An arginine sits among leucines, valines and alanines on a helical face of the target, a STAS domain-containing protein from Trebonia sp. The binder was a nanobody modelled against this face, and its residues are numbered sequentially rather than by an antibody scheme. Nothing was made or assayed, so every structure and outcome is a prediction.

Target sequence: MNTDPPSTGSDSLAFSVSREAGYAVLSVAGNIDTGTEQRFRDALASVLAHGAPRIVVDLSRVAFMSSAGVGVLMGVRRVLADAGGSLVLASPHGEVAQVLSITGVAEVIPVAASVADAVAALGS

Starting nanobody: QVQLVETGGGLVQPGGSLRLSCTASGFTLSNYALTWYRQAPGKQRELVAVIGSYDGSTNYTDSVRGRFTISRDNTKNMVYLQMNSLKPEDTAVYYCNVFGSDSWGQGTQVTVSS

In the starting model, the binder's CDR2 lay along the target helix that runs through Asp42, Ser46 and His50. Its CDR3 reached the target's Arg41 and the neighbouring nonpolar patch, while its framework met the target's Asp82.

## Round 1: position 52

With arginine in place of Gly52 in the binder's CDR2, predicted binding was greatly reduced. The glycine had only grazed the target's Ala49, and the variant could not be placed reliably. A long, charged side chain probably had no room so close to the helix. The starting design remained the running best.

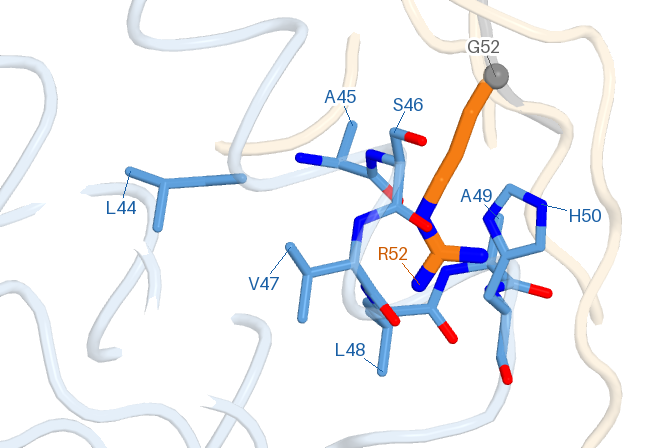
Arginine in place of Gly52, laid onto the earlier pose beside target residues Leu44 to His50, with the old side chain gray, the new one orange and the target's residues blue. The close-ups each come from a single predicted structure, whose polar contacts are dashed; a bond that most other predictions lack is treated as absent in the text.

## Round 2: positions 53, 55, 58 and 101

Histidine in place of Ser53, threonine in place of Asp55, leucine in place of Thr58 and glutamine in place of Ser101 together underperformed badly in silico. In CDR2, Ser53 had hydrogen-bonded to the target's Asp42, Asp55 had bonded to its Ser46 and His50, and Thr58 had brushed its Ala49. In CDR3, the backbone of Ser101 had bonded to the target's Arg78. No dependable pose emerged, and the loss could not be assigned to any one replacement. All were discarded.

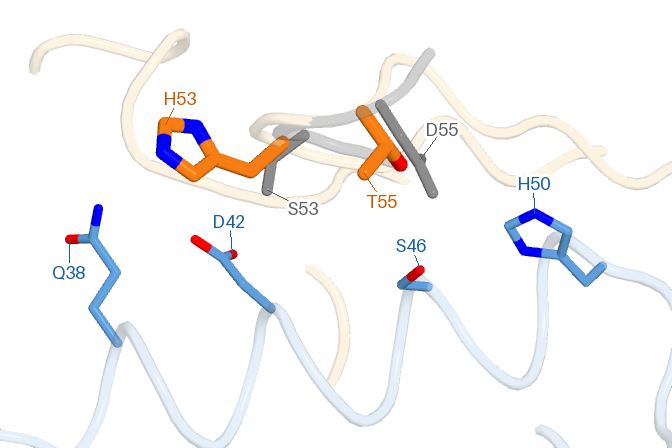
Threonine in place of Asp55 and histidine in place of Ser53, with the target's Gln38, Asp42, Ser46 and His50.

## Round 3: position 55

Tyrosine in place of the binder's Asp55 weakened the modelled interaction and left the pose uncertain. Aspartate had offered a compact hydrogen-bond acceptor to the target's Ser46 and His50, and a bulky ring presumably could not reproduce that geometry. Asp55 stayed.

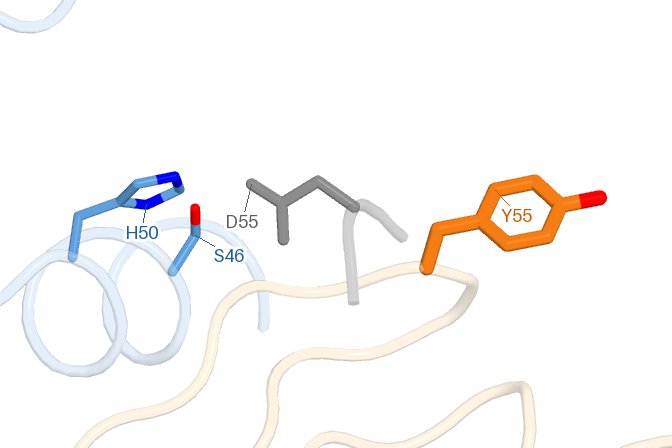
Tyrosine in place of Asp55, laid onto the earlier pose near the target's Ser46 and His50.

## Round 4: position 99

Glutamine in place of Phe99 in CDR3 was predicted to be severely damaging. The phenylalanine had rested against the target's Leu44, Ala45, Leu48, Val76 and Val79, while its backbone hydrogen-bonded to Arg41. The variant had no convincing pose, plausibly because a flexible, polar amide covers such a greasy patch poorly. Phenylalanine was retained.

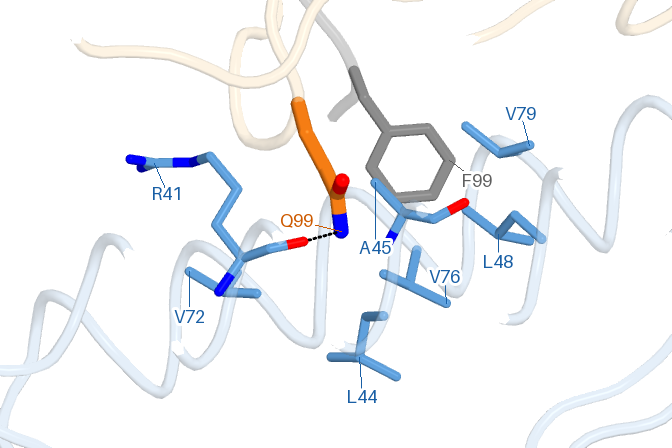
Glutamine in place of Phe99, with the target's Arg41, Leu44, Ala45, Leu48, Val72, Val76 and Val79.

## Round 5: position 54

Glutamate in place of Tyr54 in CDR2 outperformed the running best in silico. The tyrosine had leaned on the target's Asp42, whereas the glutamate made no lasting contact with the target. The contacts therefore did not explain the gain, although the large ring may have been an awkward fit. This variant became the running best.

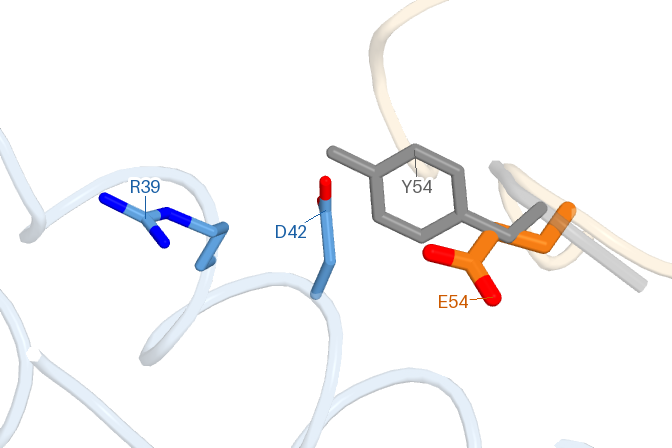
Glutamate in place of Tyr54, with the target's Arg39 and Asp42.

## Round 6: position 52

With alanine in place of the binder's Gly52, the modelled interaction got stronger. Where glycine had hardly reached the target's Ala49, the new methyl group nestled against its Ser46. The binder's Ser57 also gained a hydrogen bond to the target's His50. Read alongside round 1, this suggested a gap big enough for a methyl group but too small for arginine. Ala52 was carried forward with Glu54.

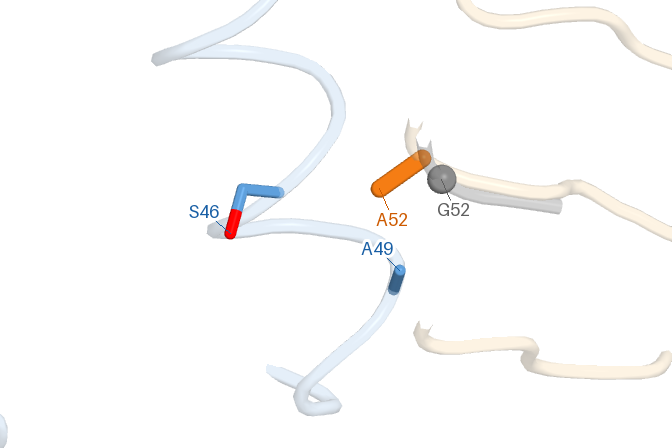
Alanine in place of Gly52, with the target's Ser46 and Ala49.

## Round 7: positions 52, 55, 59 and 99

Glycine in place of Ala52, tyrosine in place of Asp55, glycine in place of Asn59 and tyrosine in place of Phe99 sharply reduced predicted binding, and no trustworthy pose was found. The glycines removed Ala52's contact with the target's Ser46 and Asn59's hold on its Ala49 and the backbone of its Leu48. One tyrosine displaced the partner of the target's His50, and the other added a hydroxyl to the ring that had covered the nonpolar patch. Gly52 and Tyr55 had each been the poorer choice before, but the other replacements were never tested alone. The running best stood.

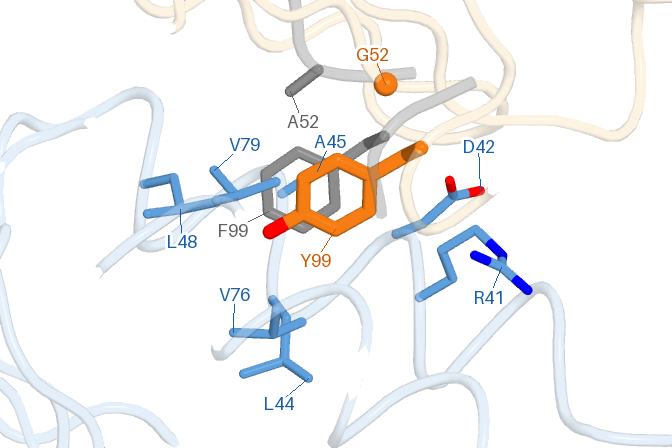
Tyrosine in place of Phe99 and glycine in place of Ala52, with the target's Arg41, Asp42, Leu44, Ala45, Leu48, Val76 and Val79.

## Round 8: position 100

Histidine in place of Gly100 in CDR3 underperformed by a wide margin in silico. The glycine backbone had hydrogen-bonded to the target's Arg41, but the variant settled into no reliable arrangement. The ring was probably too large for a spot where the loop ran close to the target, and it was not kept.

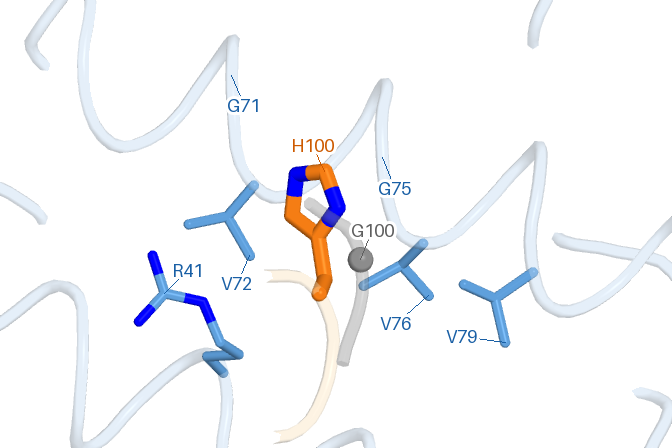
Histidine in place of Gly100, with the target's Arg41, Gly71, Val72, Gly75, Val76 and Val79.

## Round 9: position 100

Leucine in place of the binder's Gly100 made the modelled interaction much weaker. It pressed against the target's Arg41, Val72, Gly75 and Val76, but the backbone bond to Arg41 disappeared and the pose shifted. In the framework, Tyr37 lost its hydrogen bond and packing with the target's Asp82, and Leu47 came away from its Ala83. The leucine apparently made room by displacing the nanobody, so local packing came at the expense of the wider interface. Glycine remained.

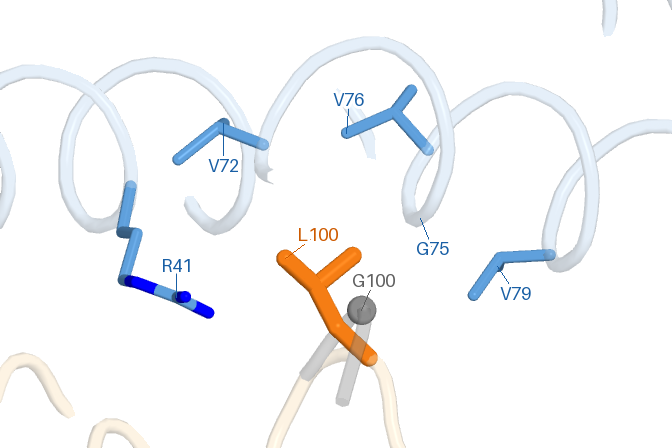
Leucine in place of Gly100, with the target's Arg41, Val72, Gly75, Val76 and Val79.

## Round 10: position 32

Predicted binding was reduced by leucine in place of Tyr32 in CDR1. Tyrosine had both packed against the target's Gln38 and hydrogen-bonded to it, whereas leucine kept only the packing. The missing bond was the likely cost, since a hydrocarbon side chain cannot satisfy an amide. Tyr32 was kept.

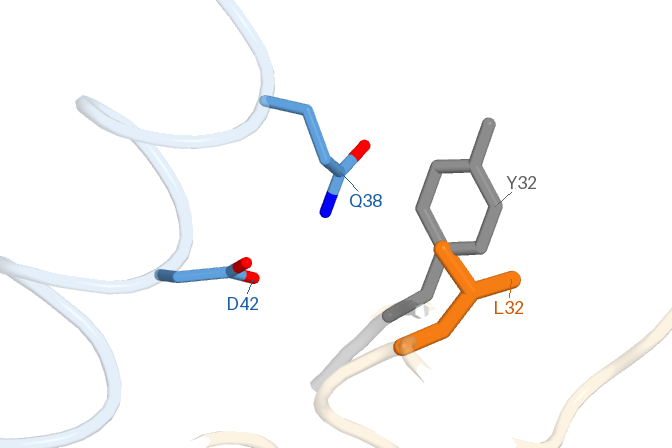
Leucine in place of Tyr32, with the target's Gln38 and Asp42.

## Round 11: position 54

Isoleucine in place of the binder's Glu54 was predicted to be advantageous. It restored contact with the target's Asp42, which glutamate had lacked, and removed a negative charge from near that acidic residue. Because tyrosine had also touched Asp42 yet fared worse than glutamate, contact alone could not be the explanation. A compact, uncharged side chain may simply have fitted best. Ile54 joined Ala52 in the running best.

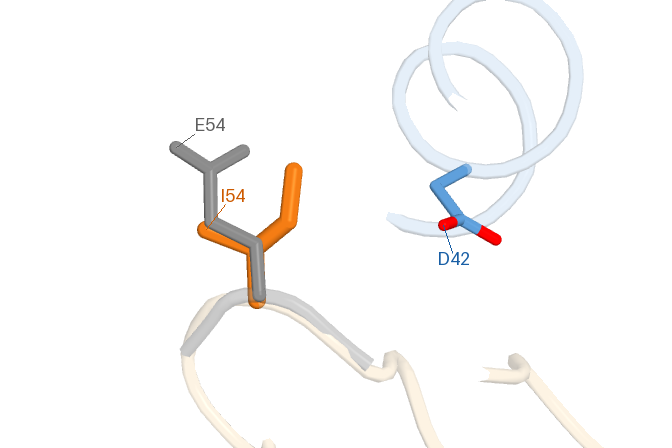
Isoleucine in place of Glu54, with the target's Asp42.

## Round 12: position 53

The variant with isoleucine in place of Ser53 in CDR2 underperformed in silico. The serine hydroxyl had hydrogen-bonded to the target's Asp42, while isoleucine packed against that residue and bonded to it through the backbone instead. In this setting, the exchange apparently did not make up for the lost hydroxyl. The running best was unchanged.

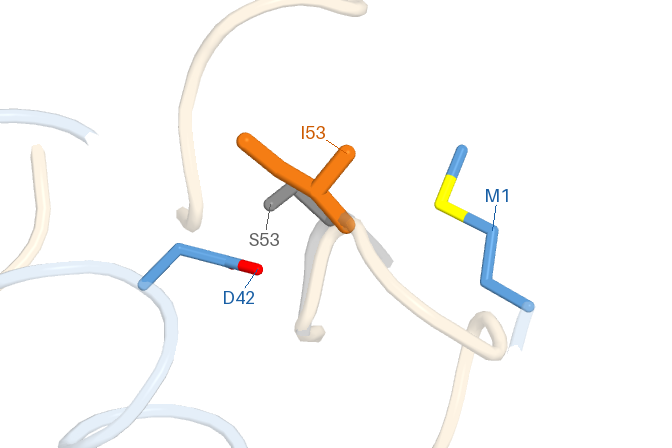
Isoleucine in place of Ser53, with the target's Met1 and Asp42.

## Round 13: position 100

Alanine in place of the binder's Gly100 was predicted to be tolerated, with no clear gain or loss. Unlike leucine, it preserved the backbone bond to the target's Arg41 while touching Gly75 and Val76, probably because it was small enough. Elsewhere, the binder's Leu47 and Asn59 gained hydrogen bonds to the backbones of the target's Asp82 and Gly51, respectively. Against this, the binder's Tyr37 lost its bond to Asp82, and Phe99 lost touch with the target's Leu48. These changes may have cancelled out, and the running best kept glycine.

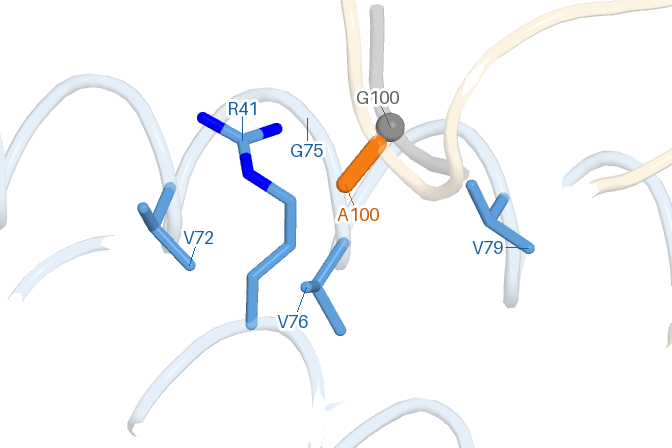
Alanine in place of Gly100, with the target's Arg41, Val72, Gly75, Val76 and Val79.

## Round 14: positions 30, 34, 53 and 100

With alanine in place of Ser30, methionine in place of Leu34, isoleucine in place of Ser53 and alanine in place of Gly100, predicted binding was improved. Positions 30 and 34, in CDR1, had no persistent target contact before or after. Ile53 traded serine's hydrogen bond for packing on the target's Asp42, and Ala100 again met Gly75 and Val76 while bonding to Arg41.

The gains and losses seen elsewhere in round 13 recurred. In addition, the binder's framework Arg45 formed a salt bridge with the target's Asp82, and the backbone of the binder's Asn31 lost its bond to the target's Gln38. Ile53 alone had been unfavourable and Ala100 alone neutral, so the benefit may have depended on context, and no single replacement could be credited. The whole set was carried forward.

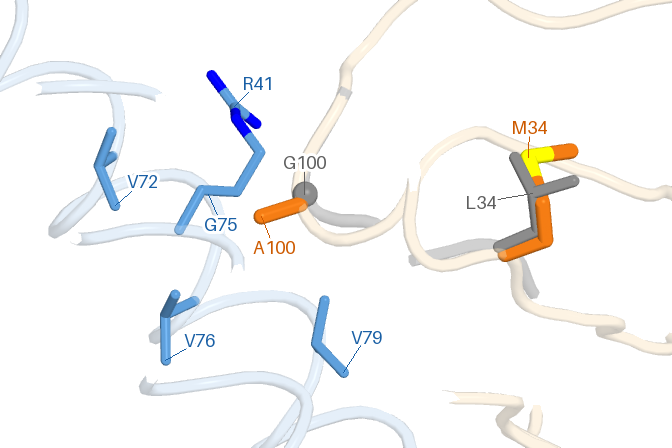
Alanine in place of Gly100 and methionine in place of Leu34, with the target's Arg41, Val72, Gly75, Val76 and Val79.

## Round 15: position 99

Isoleucine in place of the binder's Phe99 was predicted to be highly damaging and gave no credible pose. The phenylalanine had lain against the target's Arg41, Leu44, Ala45, Val76 and Val79, with its backbone bonded to Arg41. Since both polar glutamine and nonpolar isoleucine fared poorly, the patch seemed to need the reach and flat shape of the ring as well as hydrophobicity. Phe99 stayed.

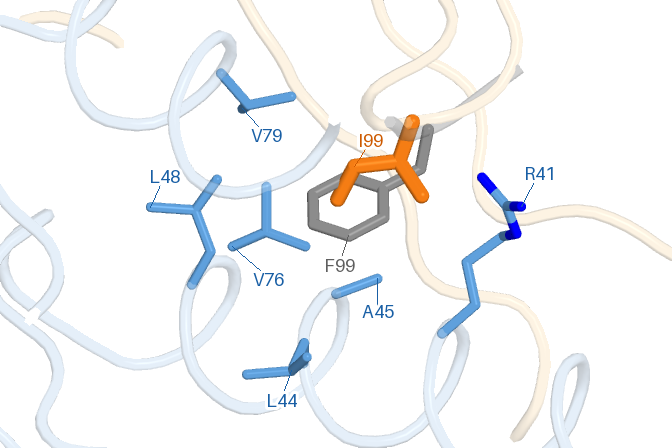
Isoleucine in place of Phe99, laid onto the earlier pose among the target's Arg41, Leu44, Ala45, Leu48, Val76 and Val79.

## Round 16: position 102

Glutamate in place of Asp102 in CDR3 left predicted binding essentially unchanged. Aspartate had scarcely reached the target's Arg78, and the longer glutamate formed a salt bridge with it. Such pairs often add little when exposed to water, which may have been the case here. The replacement was not adopted.

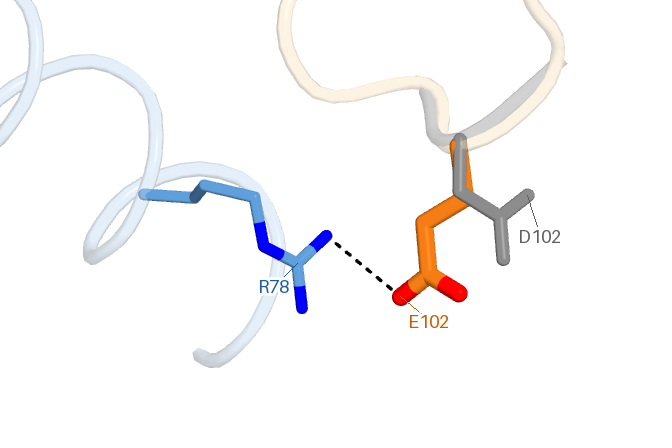
Glutamate in place of Asp102, with the target's Arg78.

## The resulting design

The best design overall came from round 14 and differed from the start by Ala30, Met34, Ala52, Ile53, Ile54 and Ala100. It far outperformed the starting nanobody in silico, and its interface was modelled with confidence.

Final nanobody: QVQLVETGGGLVQPGGSLRLSCTASGFTLANYAMTWYRQAPGKQRELVAVIAIIDGSTNYTDSVRGRFTISRDNTKNMVYLQMNSLKPEDTAVYYCNVFASDSWGQGTQVTVSS

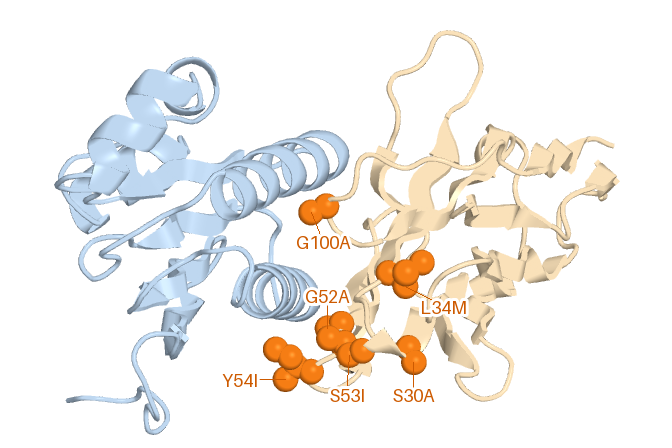
The whole final complex, with the target pale blue, the binder pale orange and the side chains that differ from the start as orange spheres.

In CDR3, the predictions favoured phenylalanine at binder position 99, covering the target's Leu44, Ala45, Val76 and Val79, followed by glycine or alanine at 100, with both backbones bonded to the target's Arg41. In CDR2, they favoured alanine at 52 against the target's Ser46, isoleucine at 54 against its Asp42 and aspartate at 55 facing its His50. Isoleucine at 53 was favoured only in combination.

Around this core, the predictions preferred a hydrogen-bonding tyrosine at 32 to leucine beside the target's Gln38. The binder's Val50, Ser57 and Asn59 lay along the target's Leu48 to Gly51, and framework Tyr37, Arg45 and Leu47 gathered at its Asp82, though none of these was varied alone. The predictions argued against bulky side chains at 52, 55 and 100, and against giving up the phenyl ring at 99.